# Antibody variants against the arsenate-mycothiol transferase ArsC2

ArsC2 is a bacterial enzyme of arsenate detoxification. The site addressed by this antibody Fv consisted mostly of loops, bordered by helix and strand.

Target: MTKILILCTGNTCRSQMAEGFLKSFDSELEVYSAGVKPESMVNPNAIKVMNELGIDISGGKPQDVNEFIKDSFDYVITVCDNAKETCPVFLGDVKEQLHIGFEDPADAAGTDEEILSVFRKIRDEIKVEFTRFYRGKIKNQDG

Starting antibody: VH: QVQLVQSGAEVKKPGASVKVSCKAFGYTFTDYFIHWVRQAPGQGLEWVGWIFADNGKTNYAQKFQGRVTMTRDTSISTAYMELSRLRSDDTAVYYCARTYHAQGAFDIWGQGTMVTVSS VL: DIQMTQSPSSVSASVGDRVTIACRASESFRIGLNWYQQRPGKAPQLLIYATKELESGVPSRFSGSGSGTDFTLTINSLQPEDFATYYCQQMDDKLATFGGGTKLEIK

Structure prediction before any mutation:
Amino acid sequence: MTKILILCTGNTCRSQMAEGFLKSFDSELEVYSAGVKPESMVNPNAIKVMNELGIDISGGKPQDVNEFIKDSFDYVITVCDNAKETCPVFLGDVKEQLHIGFEDPADAAGTDEEILSVFRKIRDEIKVEFTRFYRGKIKNQDG
Amino acid sequence: QVQLVQSGAEVKKPGASVKVSCKAFGYTFTDYFIHWVRQAPGQGLEWVGWIFADNGKTNYAQKFQGRVTMTRDTSISTAYMELSRLRSDDTAVYYCARTYHAQGAFDIWGQGTMVTVSS
Amino acid sequence: DIQMTQSPSSVSASVGDRVTIACRASESFRIGLNWYQQRPGKAPQLLIYATKELESGVPSRFSGSGSGTDFTLTINSLQPEDFATYYCQQMDDKLATFGGGTKLEIK
Repeated sequence: MTKILILCTGNTCRSQMAEGFLKSFDSELEVYSAGVKPESMVNPNAIKVMNELGIDISGGKPQDVNEFIKDSFDYVITVCDNAKETCPVFLGDVKEQLHIGFEDPADAAGTDEEILSVFRKIRDEIKVEFTRFYRGKIKNQDG
Repeated sequence: QVQLVQSGAEVKKPGASVKVSCKAFGYTFTDYFIHWVRQAPGQGLEWVGWIFADNGKTNYAQKFQGRVTMTRDTSISTAYMELSRLRSDDTAVYYCARTYHAQGAFDIWGQGTMVTVSS
Repeated sequence: DIQMTQSPSSVSASVGDRVTIACRASESFRIGLNWYQQRPGKAPQLLIYATKELESGVPSRFSGSGSGTDFTLTINSLQPEDFATYYCQQMDDKLATFGGGTKLEIK
């Protein structure tokens, strides 16, 4: 069973959405997400836009990356925007570390609909990049 | 109180080995990485490598591959760094430091151990 | 390996001055930059982690900023205890690298 950890700063938006996509792609994947400064809850807008695609991430809970330092992973994927924020380092046991960065939709400003539009844009980018990861790294190696 | 306490100064001849100890107090030793960093007289800081106290896995700077061995004894919360085939340019203060896991920062440092290599 | 270049290598300043120290990486890295203060004869002490976060107990006159390959440490209103050597440090792919250091001397 392939074990994957997705890392972000707060673990409320991007990493939660990426975790949701990977779990929806293949129920045999063991997928977790975490952050360096985890917030208290998954961002309500992230939940809303994922529900539009039929993926329920409302049960997710932001987690500290230090909870995973003793575990082993096949992949650790950081999803923060290196140009604007600090990505966590994973010093634990991992076969392959990857970076697939996205803008933080939590920074969006404007009306509620303008903010949701940004969340949808980032959600769709995450879907594209994690579909590419899944097909290129997981299906090809297993298949 | 969280601290790292290192073994005392060493004087060695070229070709010998040295083993420096680093004892942890006030925290769960097995939850953290221990890094070793050295500083030659009048020079900057140079990273040597790390050990994860839980499982004993190590990672060494390429410069030290084949000459450094890091170990630990979890029963006494102590990490060790052994450097072999010493040369005069290994003369330095050797520090142990623990890392804050996710940021790669060294939040607690030992007091340092002076290792002098001279003929 | 990523190389870290600090500038200046030394700086003379007076109590009350504002000082900026630069650290440049040879290539971008994913994690933030850390800063350390080392007084003569003492072990380094962590000042700033994750580029801009102050370590517990560090005075607010210290600040960090930067992204990509370019990072700075700023000390506002220097105090006598701030005259020391400062090092930047990064970690990427489980390897750590320090800058060459910046010695801050009293004018």

Numbering is sequential along each chain. All structures and effects on binding are computed estimates, presumably reasonable but never measured.

## 1. Light-chain position 31

Leucine went in place of light-chain Ile31, which rested against target Val89 from CDR-L1. This was predicted to make a poorer binder than the starting antibody, which remained the lead. No reliable pose emerged, so a mismatch in side-chain shape was only a guess.

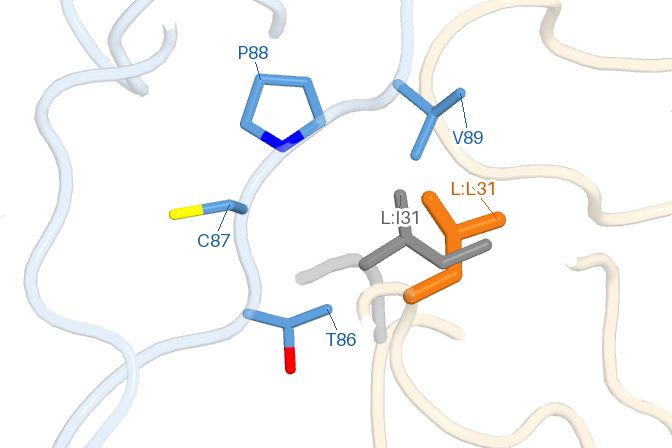
Leucine (orange) in place of light-chain Ile31 (gray), with target Thr86 through Val89 (blue). Dashes in these pictures mark polar contacts in a single prediction; some don't hold up in repeat predictions, and the text doesn't count them.

## 2. Heavy-chain position 33

Arginine was tried in place of heavy-chain Phe33, a CDR-H1 residue touching target Ile69 and Leu91. The variant was expected to bind more loosely and was dropped. Its placement was uncertain, but a charge probably suited those hydrophobic neighbours poorly.

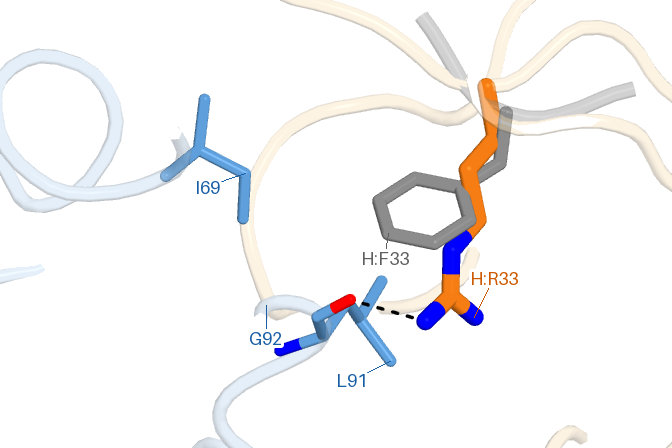
Arginine in place of heavy-chain Phe33, with target Ile69, Leu91 and Gly92.

## 3. Light-chain position 31

This step put histidine in place of light-chain Ile31, beside target Val89. The antibody ended up a stronger predicted binder and became the current lead.

Histidine kept that contact and hydrogen-bonded to the backbone of target Cys87 and Pro88, which an aliphatic side chain cannot do. This apparently outweighed two light-chain losses: the Ala50 hydrogen bond to target Thr86 and the Glu53 salt bridge to target Lys37.

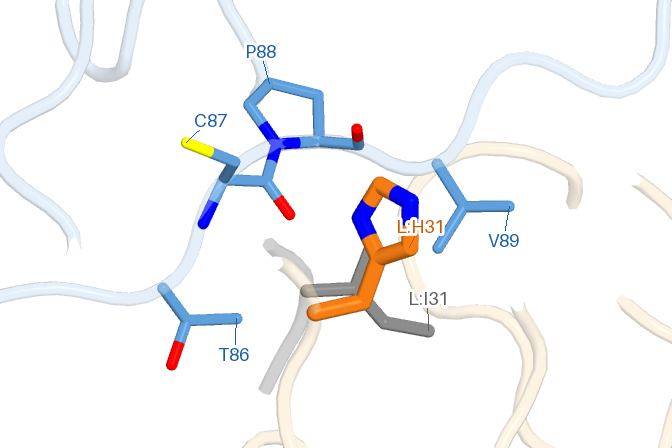
Histidine in place of light-chain Ile31, with target Thr86 through Val89.

## 4. Heavy-chain position 54

Tyrosine went in place of heavy-chain Asp54 in CDR-H2, which lay against target Lys70 and formed a salt bridge with it. The prediction was an improvement, and tyrosine was kept.

It still touched the lysine, and light-chain Glu53 regained its bridge to target Lys37. A ring against lysine's hydrocarbon stem may have been worth more than the charge pair.

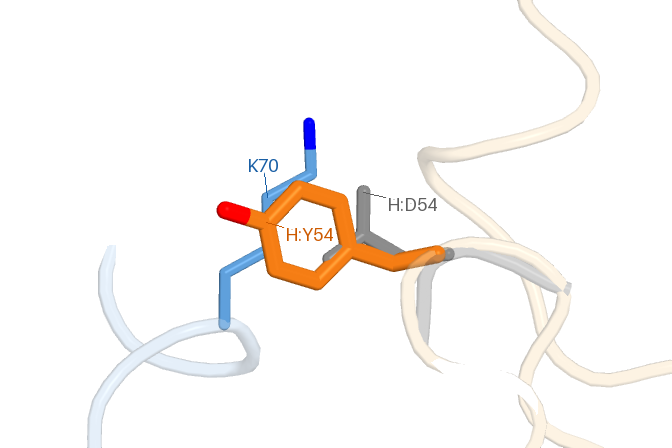
Tyrosine in place of heavy-chain Asp54, with target Lys70.

## 5. Heavy-chain position 100

Next came lysine in place of heavy-chain Tyr100, a CDR-H3 residue without persistent target contact. It was predicted to make a better binder and was carried forward. Lysine found no steady partner either, and heavy-chain Phe33 lost touch with target Ile69, so the contacts did not explain the gain.

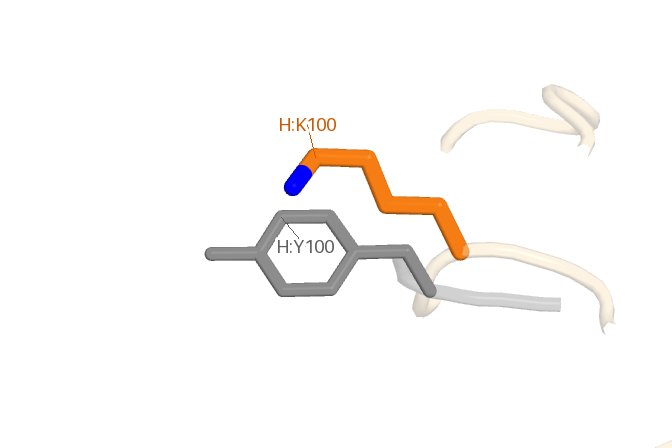
Lysine in place of heavy-chain Tyr100, with no target residue close enough to show.

## 6. Heavy-chain position 105

Asparagine went in place of heavy-chain Ala105, also in CDR-H3 and without a regular target partner. Modelled binding was far looser, so alanine stayed. Asparagine made no lasting contact, while heavy-chain His101 lost its hydrogen bond to target Asn66, perhaps because the larger side chain disturbed the loop.

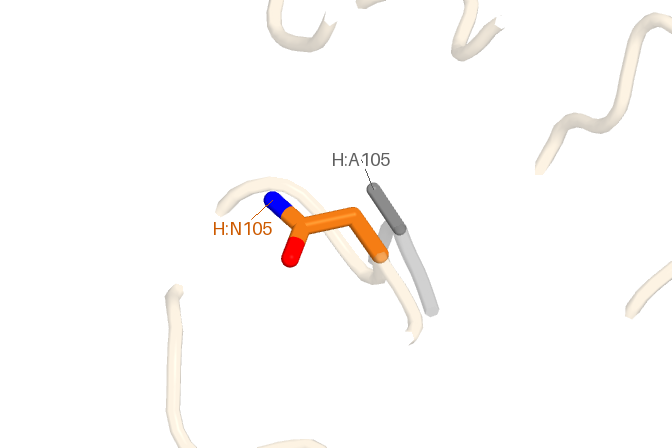
Asparagine in place of heavy-chain Ala105, with no target residue close enough to show.

## 7. Heavy-chain position 57

Histidine was tried in place of heavy-chain Lys57, which formed a salt bridge from CDR-H2 to target Asp93. Predicted binding ended up about level with the current lead, which was retained. Histidine had no consistent contact, suggesting that the bridge had contributed little.

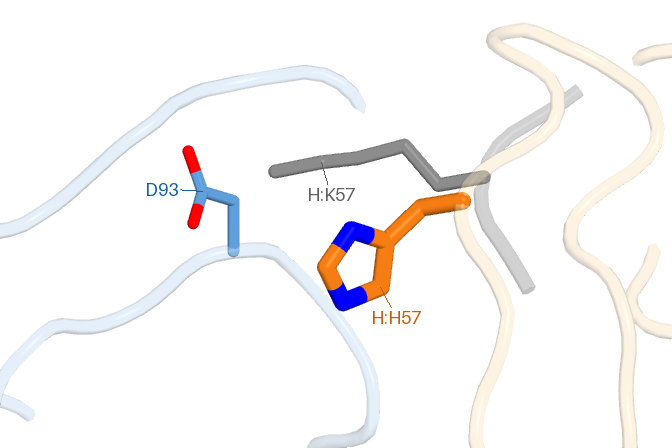
Histidine in place of heavy-chain Lys57, with target Asp93.

## 8. Heavy-chain position 31

This mutation put arginine in place of heavy-chain Asp31, the CDR-H1 salt-bridge partner of target Lys70. The computed result was a large setback, and aspartate stayed.

Arginine paired with target Glu67 but brought positive charge close to target Lys70, probably turning attraction into repulsion. Light-chain Arg30 also lost a hydrogen bond to target Thr78.

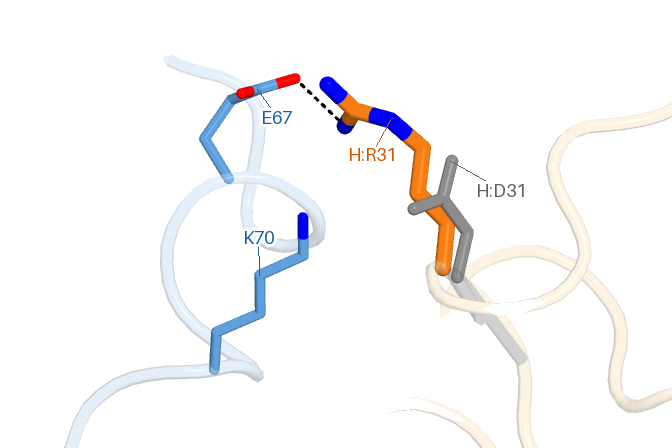
Arginine in place of heavy-chain Asp31, with target Glu67 and Lys70.

## 9. Light-chain position 91

Tryptophan went in place of light-chain Met91, which leaned on target Val89 and Leu91 from CDR-L3. It was predicted to make a far poorer binder and was discarded.

Tryptophan reached only the leucine, and the pose shifted, presumably to accommodate its bulk. The heavy chain made new contacts with target Val65, Asn66 and Lys70, but its losses included the Lys57 salt bridge and the backbone hydrogen bond from its Ala102 to target Val89.

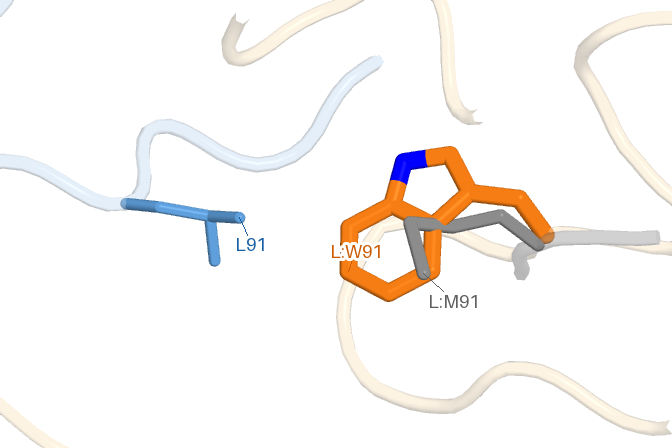
Tryptophan in place of light-chain Met91, with target Leu91 and the old binder laid onto the new pose.

## 10. Heavy-chain position 31

Tyrosine was tried in place of heavy-chain Asp31, the acid paired with target Lys70. Binding was expected to be far looser, and the current lead stood. No dependable pose resulted, though removing the remaining salt bridge to that lysine was a plausible cause.

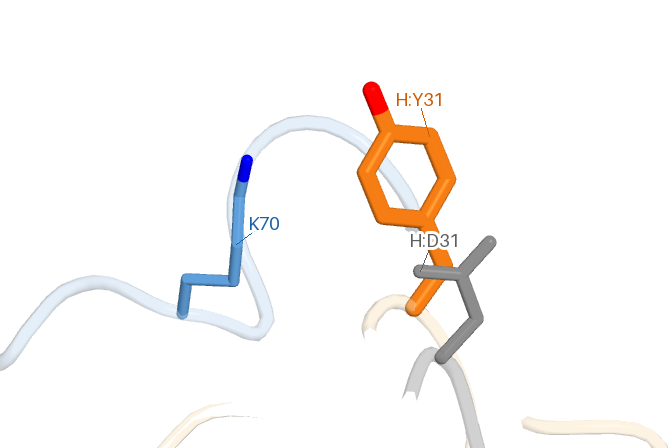
Tyrosine in place of heavy-chain Asp31, with target Lys70.

## 11. Heavy-chain position 52

Aspartate went in place of heavy-chain Phe52, whose ring lay against target Ile69 and Lys70 from CDR-H2. The variant ended up a far weaker predicted binder and was set aside. It could not be placed with confidence; presumably a small acid could not replace the ring's nonpolar surface, even near a lysine.

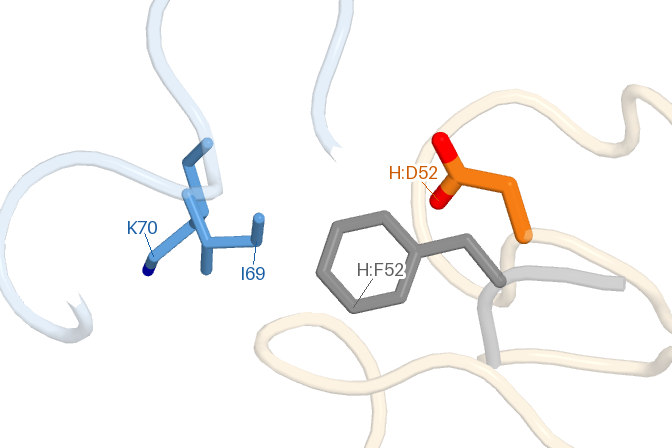
Aspartate in place of heavy-chain Phe52, with target Ile69 and Lys70.

## 12. Heavy-chain position 57

This step put arginine in place of heavy-chain Lys57, the charge partner of target Asp93. The modelled outcome was an improvement, and arginine joined the current lead.

It lay against that aspartate and hydrogen-bonded to the backbone of target Leu91. Light-chain Asp93 gained contact with target Gln97 and a hydrogen bond to the target Phe90 backbone, while light-chain Lys94 released target Leu91 and Gly92. The new bonds to the backbone may have accounted for the gain.

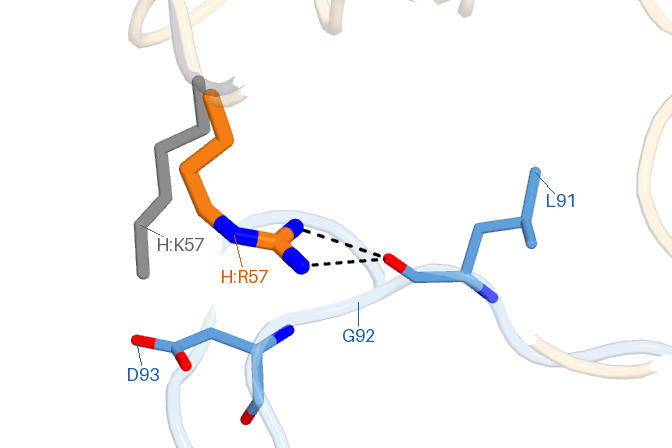
Arginine in place of heavy-chain Lys57, with target Leu91, Gly92 and Asp93.

## 13. Heavy-chain position 102

Methionine went in place of heavy-chain Ala102 in CDR-H3, which touched target Val36 and Pro88 and shared a backbone hydrogen bond with target Val89. This was predicted to make a far poorer binder, so alanine stayed.

Methionine kept the bond and touched target Val36, Val65, Ile69 and Phe90, but no longer Pro88. Light-chain Asp93 lost its recent contacts, suggesting that the added bulk upset the neighbouring fit.

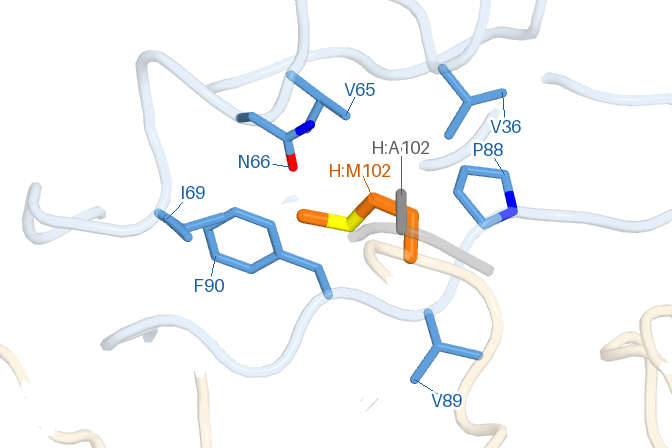
Methionine in place of heavy-chain Ala102, with target residues including Val36, Val65, Ile69 and Phe90.

## 14. Heavy-chain position 57

Valine was tried in place of heavy-chain Arg57, which engaged target Leu91 and Asp93. It was expected to bind more loosely and was not kept.

Valine, probably too short, made no stable contact. Light-chain Lys94 recovered its contacts as light-chain Asp93 lost its own, and heavy-chain Ala102 parted from target Pro88.

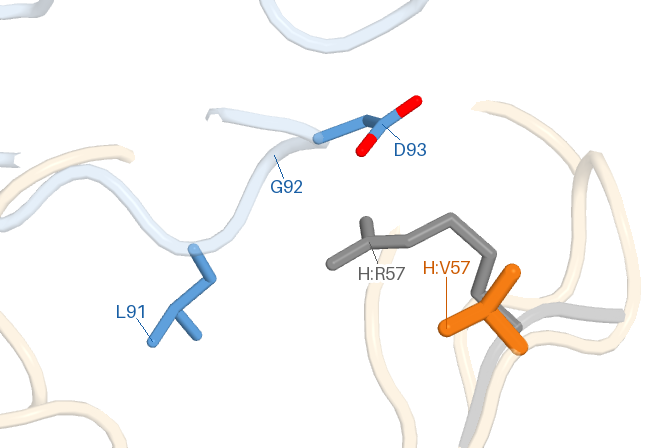
Valine in place of heavy-chain Arg57, with target Leu91, Gly92 and Asp93.

## 15. Heavy-chain position 104

Tryptophan went in place of heavy-chain Gly104, which only grazed target Val89 from CDR-H3. Predicted binding ended up far weaker, leaving the current lead unchanged. There was no trustworthy pose to inspect, but the ring probably lacked room.

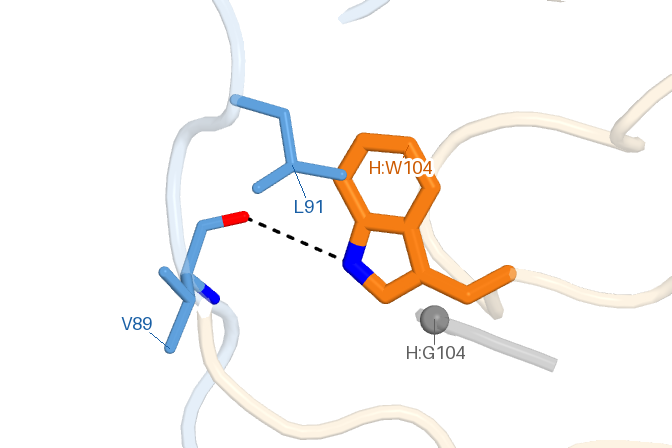
Tryptophan in place of heavy-chain Gly104, with target Val89 and Leu91.

## The best design and what the predictions favored

The best variant, from step 12, combined light-chain His31 with heavy-chain Tyr54, Arg57 and Lys100. It had a confidently modelled interface and was predicted to bind far better than the starting antibody.

Final antibody: VH: QVQLVQSGAEVKKPGASVKVSCKAFGYTFTDYFIHWVRQAPGQGLEWVGWIFAYNGRTNYAQKFQGRVTMTRDTSISTAYMELSRLRSDDTAVYYCARTKHAQGAFDIWGQGTMVTVSS VL: DIQMTQSPSSVSASVGDRVTIACRASESFRHGLNWYQQRPGKAPQLLIYATKELESGVPSRFSGSGSGTDFTLTINSLQPEDFATYYCQQMDDKLATFGGGTKLEIK

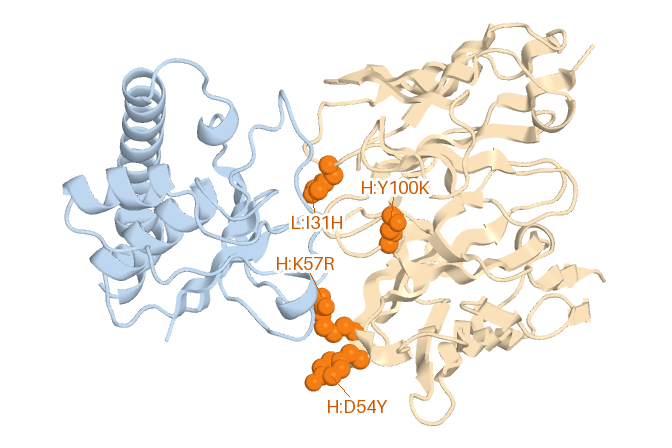
The final complex, with the target pale blue, the antibody pale orange and the mutated side chains as orange spheres.

The predictions favored hydrogen bonds to the target's loop backbone from Cys87 to Leu91, supplied by light-chain Arg30, His31 and Asp93 and heavy-chain Arg57 and Ala102. Nonpolar heavy-chain Phe33 and light-chain Met91 met that loop's hydrophobic side chains. Around target Lys70, the preferred heavy chain had an acid at 31 and aromatic rings at 52 and 54. Lysine was favored at heavy-chain 100 for no evident reason.

The predictions argued against charges at heavy-chain 33 and 52, removing the acid at heavy-chain 31, and added bulk at light-chain 91 or heavy-chain 102, 104 and 105, even where a larger residue touched more of the target.